# A nanobody loop between a helix and a strand

A surface that mixes oily, polar and charged groups poses a problem for a binder: it must cover the hydrocarbon without burying polar atoms that have no partner. This site, on an OmpA-like domain-containing protein from Rhodocyclales, sets a helix beside a β-strand carrying both positive and negative side chains. Nothing here has been made or tested; all structures and binding effects are predictions.

Target sequence: MGRIQLDQLANRIRELNLNVVLAVGHTDRLGSNAYNQRLSERRVAAVKSYLVSQGVEAGRIYTEGRGESQPLTGTACDAIVNRAELIACLQPDRRVEVIALR

Starting nanobody: QVQLVETGGGSVQAGDSLTLSCAASERLSNIYNIGWYRQVPGKEREPVAALTISDGSTNYADSVEGRFTISRDNAKNTMYLRMSSLKPEDTAVYYCAAKLRLVTSIYLRYWGQGTQVTVSS

Folding the sequences together gives this model.
């Protein structure tokens, strides 16, 4: 996740007047469960660190990694055998979900 | 801040029908999907129905398929869950949810506060 994307996220949080959020990291199903769990955790930790550096209060941001367990794509990519096409199809699963808590 | 408000919950008998409504306090833009979830005390919130905005496709939990219908009135900023042939197992707090795309690969989820549905045998 690039710095431009994170700047846009910080701006969106401010524009929407979000107070307390939970940031949940997700991966696609490529790779082991354990690897993907740690990857998802590291990604949202980095997101939180960046937002705090931009002035968002740390106590307003909770983080969680869910690895590959909650795919957005469901079974939509199951028939794809070409690896590059599969990686592209699974892209929506490689995401962060921000949940507005209050 | 946007709030989602559910209405239409209540107590009914097995076999009855009930329609839940969910209204957003402000117009939402860049919606990826809308949906309904339910939660029984002591268990995790589970998905019930979802509607993807881009193509209008729907997805239902196996336990409710054929009995429940999700729909949306974009003009009224409202979504619905029509529940028919209700069973005691459908008893739960029902939450509406909206998922917005904020930027590439980052989504924002709003949850409603929930409405109780109780189905007596």
């Amino acid at each position: 996740m690039g710095r431009i994307q994170l700047d846009q996220l910080a701006n969106r949080i401010r524009e929407l007047n979000l107070n307390v959020v939970l940031a949940v990291g997700h991966t696609d199903r490529l790779g082991s469960n354990a690897y993907n769990q740690r990857l998802s955790e590291r990604r949202v930790a980095a997101v939180k660190s960046y937002l705090v550096s931009q002035g968002v209060e740390a106590g307003r941001i909770y983080t969680e990694g869910r690895g590959e367990s909650q795919p957005l794509t469901g079974t939509a990519c199951d028939a794809i055998v070409n690896r590059a096409e599969l990686i592209a199809c699974l892209q929506p699963d490689r995401r962060v979900e921000v949940i507005a808590l209050r | 801040q946007v709030q989602l408000v559910e209405t239409g919950g209540g107590s009914v008998q097995a076999g009855d029908s009930l329609t839940l409504s969910c209204a957003a306090s402000e117009r939402l833009s860049n919606i990826y999907n809308i949906g309904w979830y339910r939660q029984v005390p002591g268990k995790e919130r589970e998905p019930v129905a979802a509607l993807t905005i881009s193509d209008g496709s729907t997805n239902y939990a196996d336990s409710v398929e054929g009995r429940f219908t999700i729909s949306r009135d974009n003009a009224k900023n409202t979504m619905y869950l029509r529940m028919s042939s209700l069973k005691p197992e459908d008893t739960a707090v029902y939450y509406c949810a909206a998922k917005l795309r904020l930027v590439t690969s980052i989504y924002l989820r709003y949850w409603g506060q929930g409405t109780q549905v109780t189905v007596s045998s």

Numbering is sequential along each chain, without an antibody numbering scheme. The nanobody works mainly through its CDR3 loop. Its residues 102 to 104 lie against the target helix bearing Gln5, Gln8, Leu9 and Arg12, while residues 105, 107 and 109 make backbone hydrogen bonds along the target strand from Val96 to Ala100. Each trial edits the binder and is compared with the best design so far.

## The CDR3 loop

Trial 1 combines Leu102→Lys and Tyr107→Lys, and the predicted binding outlook is strongly negative. Leu102 originally rests on the target's Leu9 and Arg12, and Tyr107 on its Leu72 and Arg95. The variant has no reliable bound arrangement. Each lysine puts a positive charge near a target arginine, so repulsion is plausible, though their effects cannot be separated. Both edits are dropped.

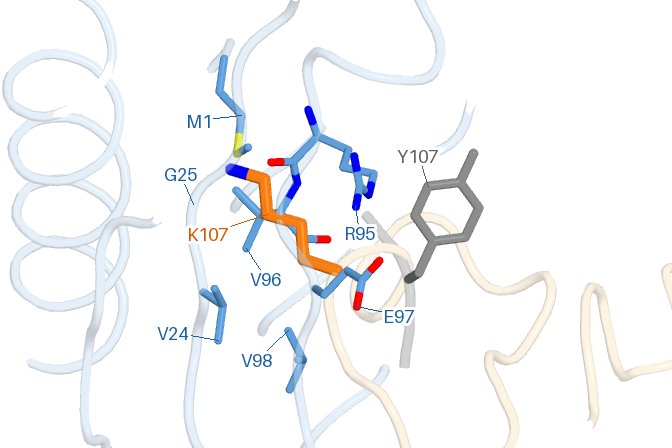
Tyr107→Lys, laid onto the earlier design's pose near target Arg95 to Val98, with the old side chain gray, the new one orange and target residues blue. Throughout, dashed lines are the polar contacts of just the one model drawn; a bond that most other predictions lack is treated as absent in the text.

In trial 2, Thr52→Ile with Val103→Thr is predicted to leave the binder better able to bind. Position 52, in CDR2, has no consistent target contact before or after. Threonine at 103 keeps valine's branched shape and its packing on target Gln5 and Gln8, while adding a hydrogen bond to Gln5. Nearby, hydrogen bonding to target Gln91 passes from the binder's Ser105 to Arg101 and the Thr104 backbone. A hydroxyl seems well suited to the glutamines, but neither edit is tested alone. Both carry forward.

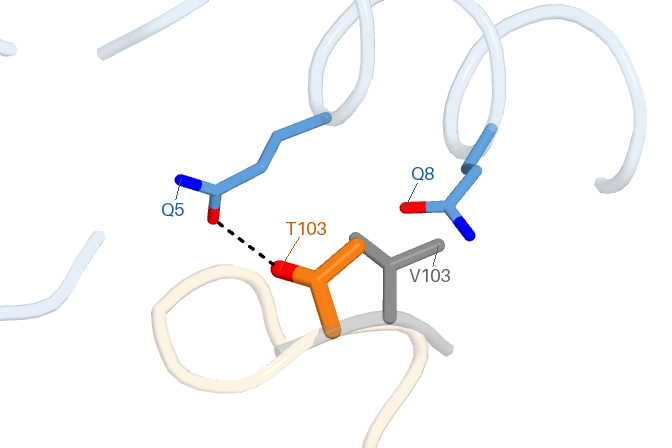
Val103→Thr beside target Gln5 and Gln8.

Trial 3, Leu108→Trp, is worth a look because it is predicted to impair binding severely. Leucine sits against target Val98, whereas the tryptophan variant yields no trustworthy pose. The larger ring may need room that this version of the loop does not offer, but there are no dependable new contacts to confirm that. Leu108 stays.

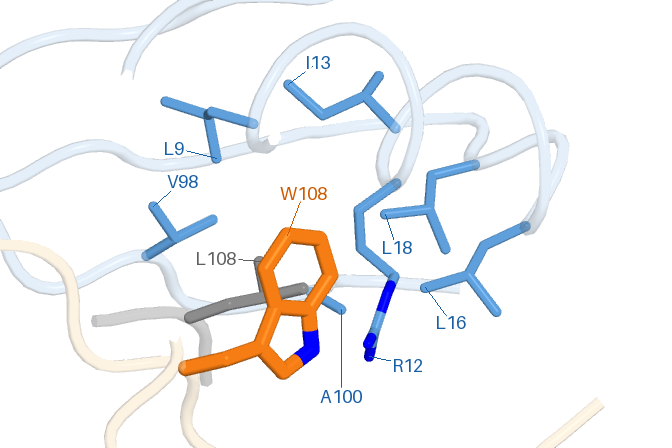
Leu108→Trp among target Leu9, Arg12, Leu16 and Val98.

When Ser105→Glu is modeled in trial 4, the complex is stabilized. Serine at this stage contributes only backbone pairing with target Val96. Glutamate preserves that pairing, packs against target Gln5 and hydrogen-bonds to it through both side chain and backbone. The residue now links strand and helix, which probably explains the gain. Glu105 joins the best design so far.

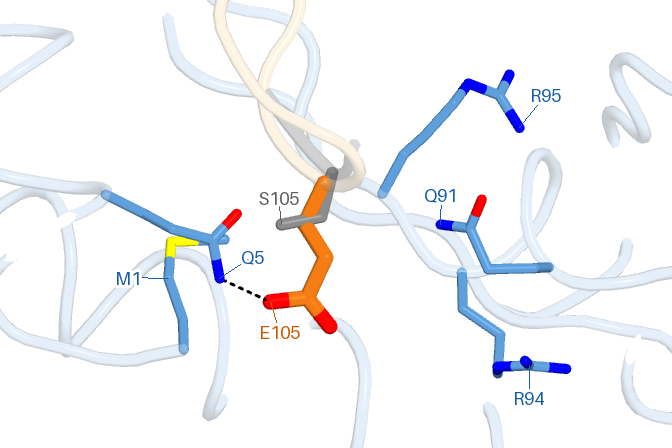
Ser105→Glu near target Met1, Gln5 and Gln91.

## The strand face beside target Leu72

Trial 5 makes Tyr107→His, and predicted affinity sinks below the best design so far. Tyrosine spans the target's Leu72, Arg95 and Glu97; histidine retains only Arg95 among these. Backbone pairing with Val96 and Val98 survives, and the binder's Arg109 gains a salt bridge to Glu97 and packing on Ile99. These apparently cannot compensate for the smaller ring's reduced coverage, and the edit is set aside.

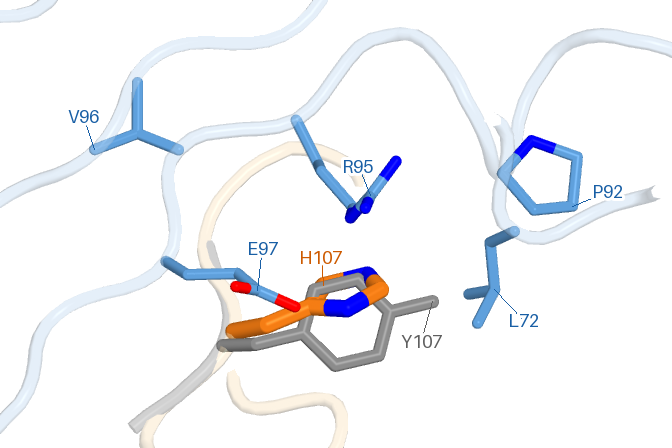
Tyr107→His near target Leu72, Arg95 and Glu97.

For trial 6, Tyr107→Asp, the modeled binding outlook is negative. Aspartate keeps the backbone pairing but loses all of tyrosine's packing and forms no salt bridge with target Arg95. The binder's Lys99 loses its salt bridge to Glu97 as Arg109 gains one, and Arg101 releases Gln91. An opposite charge near an arginine seems a poor substitute for a broad ring. Tyr107 remains.

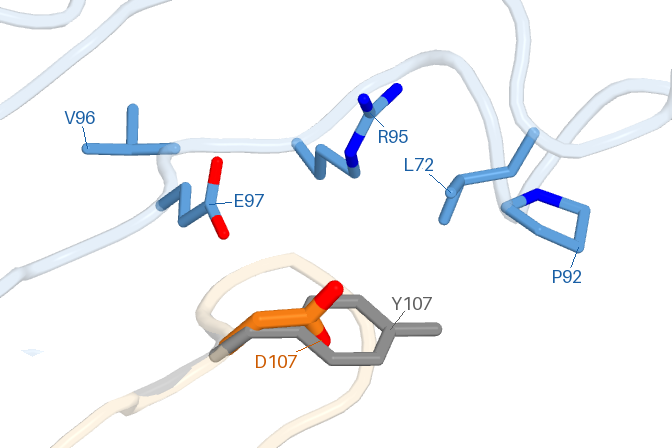
Tyr107→Asp near target Leu72, Arg95 and Glu97.

## The helix and the adjoining strand

In trial 7, Leu102→Ile with Arg109→Ala is expected to leave the binder less able to bind. Isoleucine keeps leucine's contacts with target Leu9 and Arg12 and adds Gln8. Alanine keeps arginine's backbone bonds to Val98 and Ala100. The binder's Trp111 loses touch with target Leu101, while its Lys99 gains packing on Glu97. These changes do not clearly explain the decline, and neither edit is kept.

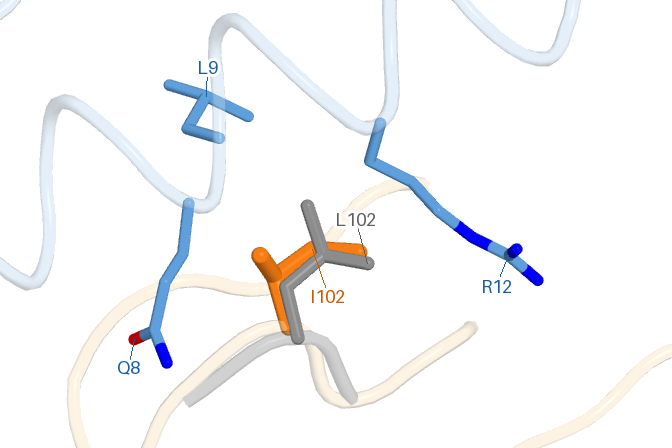
Leu102→Ile against target Gln8, Leu9 and Arg12.

Trial 8, Glu105→Asp, merits attention because it is predicted to weaken binding. Aspartate has the same charge but is one carbon shorter. It still touches target Gln5 and pairs with Val96, yet gives up glutamate's hydrogen bonding to Gln5 and bonds to Gln91 instead. The binder's Ile106 also loses contact with target Leu6. Reach appears to matter beyond charge, so Glu105 stays.

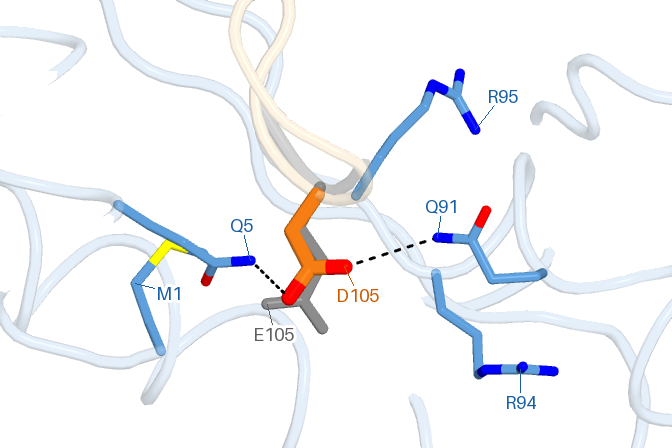
Glu105→Asp near target Gln5 and Gln91.

When Ser29→Gly and Thr103→Asp are modeled together in trial 9, the complex is greatly destabilized. Ser29, in CDR1, only grazes target Arg12, while Thr103 packs on Gln5 and Gln8 and hydrogen-bonds to Gln5. No convincing pose emerges for the variant. Aspartate may be costly to strip of water here, or glycine may loosen CDR1. Both are discarded.

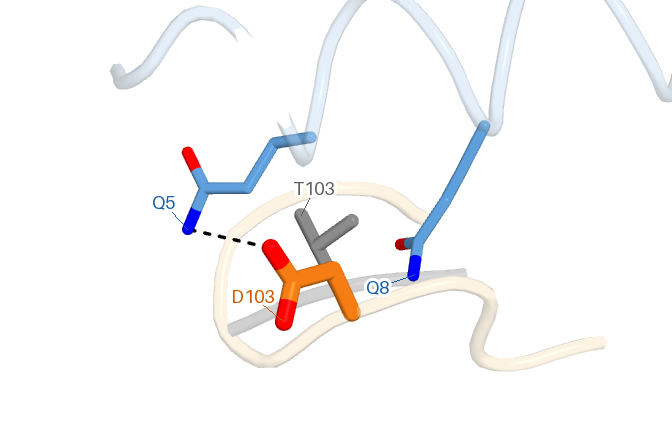
Thr103→Asp beside target Gln5 and Gln8.

Trial 10 pairs Ile106→Leu with Arg109→Asp, and predicted affinity falls far below the best design so far. Ile106 nestles among target Met1, Gln5, Leu6 and Leu9, and Arg109 pairs with the strand backbone. The variant's placement is too uncertain to read. Leucine branches differently from isoleucine, while aspartate favors strands poorly and could repel target Glu97. Either might be responsible, and neither carries forward.

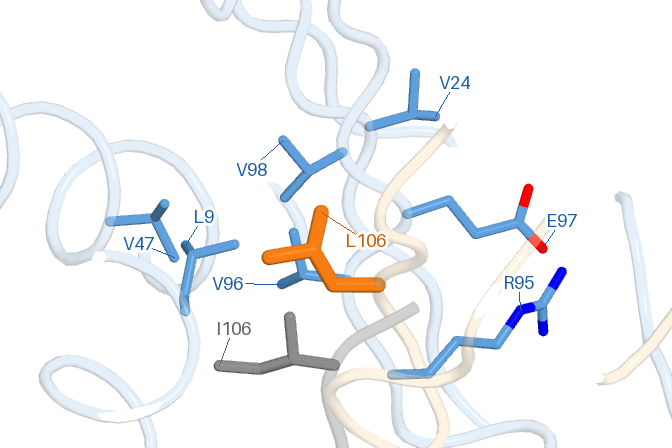
Ile106→Leu, laid onto the earlier design's pose near target Leu9, Val24, Val47 and Val96.

Trial 11 brings Leu102→Val and Arg109→Val, with a positive predicted binding outlook. Val102 only brushes target Gln8 and Arg12, where leucine packs on Leu9 and Arg12. Val109 keeps the backbone link to Val98, loses that to Ala100 and packs on Glu97. Elsewhere, the binder's Lys99 packs on Glu97 but sits near the like-charged Arg95, and its framework Glu44 gains a salt bridge to target Arg66. Binder Tyr110 and Trp111 shed contacts with target leucines. Valine's preference for strands may help at 109, although credit belongs to the pair. Both edits are kept.

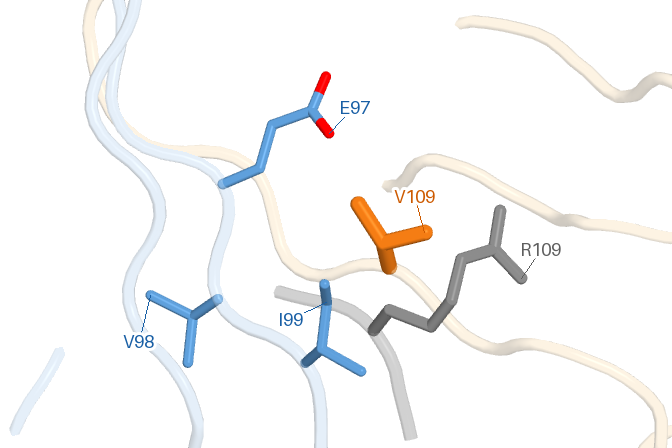
Arg109→Val beside target Glu97, Val98 and Ile99.

In trial 12, Val102→Ser is predicted to leave the binder less able to bind. Valine's light touch on target Gln8 and Arg12 shrinks to Arg12 alone. The binder's Thr104 also loses its hydrogen bond to Gln5, and Trp111 its packing on Ile99. With so little direct contact at stake, valine may serve mainly by shaping the loop. It is retained.

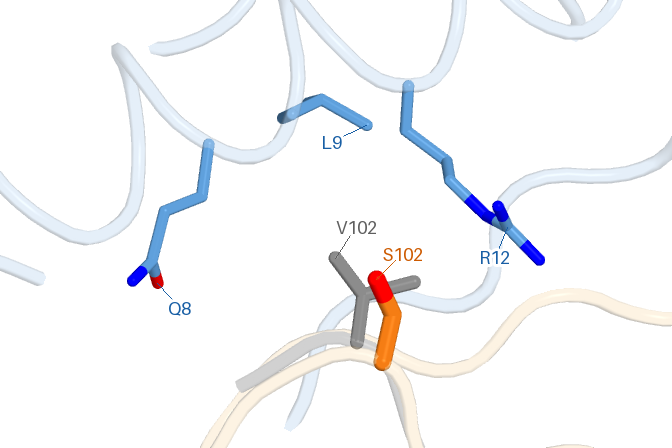
Val102→Ser near target Gln8, Leu9 and Arg12.

## The paired strand and its surroundings

Trial 13, Tyr107→Arg, deserves a look because it is predicted to impair binding sharply. Arginine keeps the backbone pairing and contact with target Arg95 but loses Leu72. The binder's Tyr32 also leaves Leu72, and the salt bridge from its Glu44 to Arg66 disappears, despite new packing on target Arg12 and Leu18. Positive charge beside Arg95 probably compounds the loss of the ring. The edit is dropped.

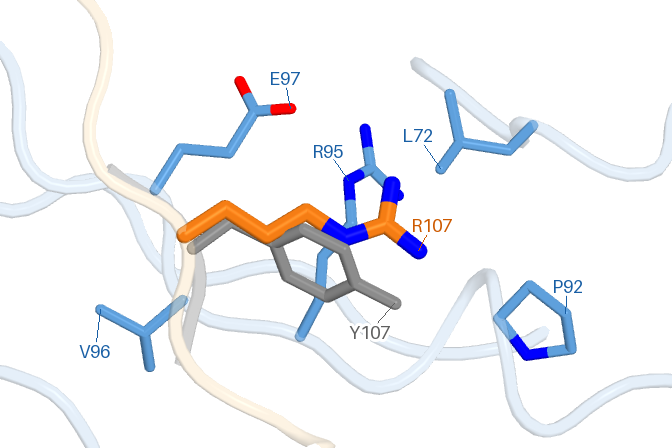
Tyr107→Arg near target Leu72, Arg95 and Glu97.

When Tyr32→Phe and Leu108→Trp are modeled in trial 14, the stability of the complex is about unchanged. Phe32, in CDR1, keeps target Leu72 and adds Pro92. Trp108 extends beyond Val98 to Leu9, Arg12, Ile13 and Leu16 and hydrogen-bonds to the Arg12 backbone. However, the binder's Thr103 loses Gln5 and Gln8, suggesting that one helix contact is traded for another. Unlike in trial 3, tryptophan is accommodated, so its effect seems to depend on the surrounding sequence. Neither edit is adopted.

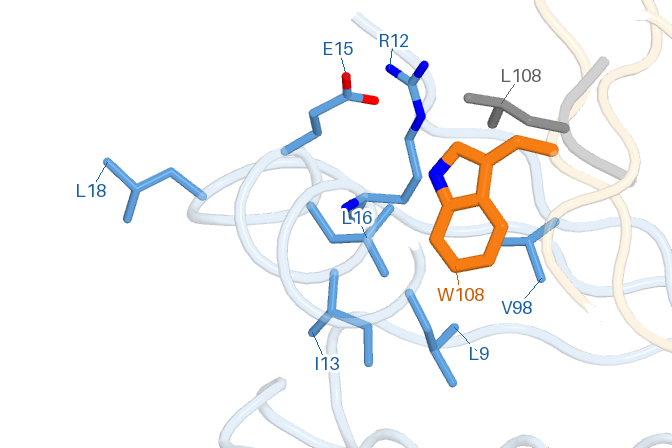
Leu108→Trp among target Leu9, Arg12, Ile13, Leu16 and Val98.

Trial 15 combines Tyr107→Leu with Leu108→Trp, and predicted affinity drops below the best design so far. Leu107 keeps the backbone pairing but exchanges target Leu72 and Arg95 for Glu97. Trp108 again spreads across Leu9, Arg12 and Leu16, here also reaching Leu18. The binder's Thr103 and the Glu105 backbone lose hydrogen bonds to Gln5, and Arg101 loses its bond to Gln91. Added oily contact apparently cannot cover these losses, and both edits are left behind.

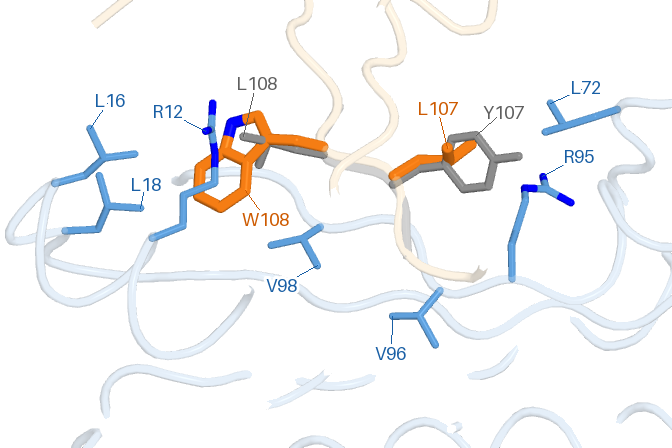
Tyr107→Leu and Leu108→Trp with target Arg12, Leu16, Leu72, Arg95 and Val98.

For trial 16, Val102→Pro with Glu105→Asp, the computed binding outlook is strongly negative. Proline loses even valine's faint helix contact. Aspartate gives up glutamate's hydrogen bonds to target Gln5 and the Met1 backbone, again turning to Gln91. The decline exceeds that for aspartate in trial 8, so proline's constrained backbone may add harm, though the parent designs differ. Neither edit is kept.

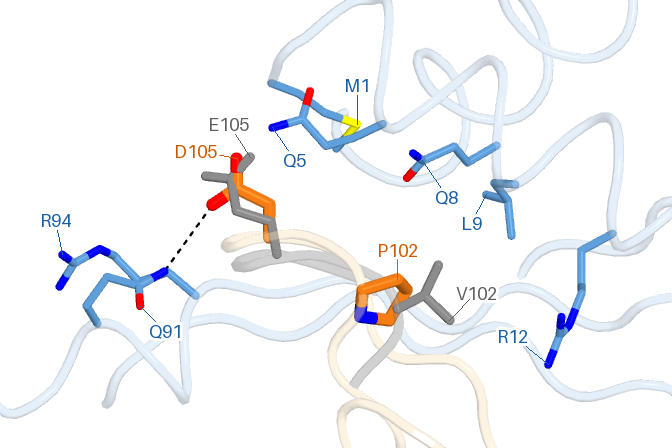
Glu105→Asp and Val102→Pro near target Met1, Gln5, Arg12 and Gln91.

## The whole interface

The best design overall comes from trial 11 and carries Thr52→Ile, Leu102→Val, Val103→Thr, Ser105→Glu and Arg109→Val. It is predicted to bind far better than the starting nanobody, with a confidently modeled interface.

Final nanobody: QVQLVETGGGSVQAGDSLTLSCAASERLSNIYNIGWYRQVPGKEREPVAALIISDGSTNYADSVEGRFTISRDNAKNTMYLRMSSLKPEDTAVYYCAAKLRVTTEIYLVYWGQGTQVTVSS

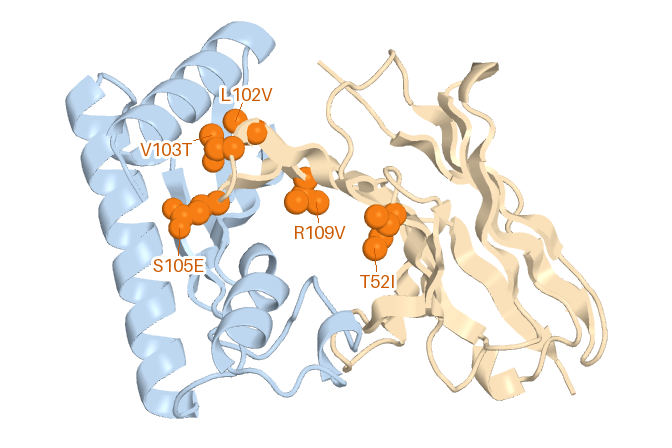
The whole final complex, with the target pale blue, the binder pale orange and side chains that differ from the start as orange spheres.

The predictions favor a CDR3 that pairs with the target strand through binder positions 105, 107 and 109 while holding Gln5 on the helix. The clearest preferences are glutamate at 105, long enough to hydrogen-bond to Gln5, and tyrosine at 107, broad enough to cover Leu72 and Arg95. Valine is preferred to serine at 102. Threonine at 103 and valine at 109 have support only from paired edits. Ile106 and Leu108 supply hydrophobic packing, while Lys99 and Glu44 meet opposite charges on target Glu97 and Arg66.

The predictions argue against shortening Glu105 or replacing Tyr107 with a smaller or charged residue. Lysine or proline at 102, aspartate at 103 or 109, and leucine at 106 are suspect, though none is tested alone. Tryptophan at 108 is at best tolerated: extra packing there brings no predicted gain when the hold on Gln5 loosens.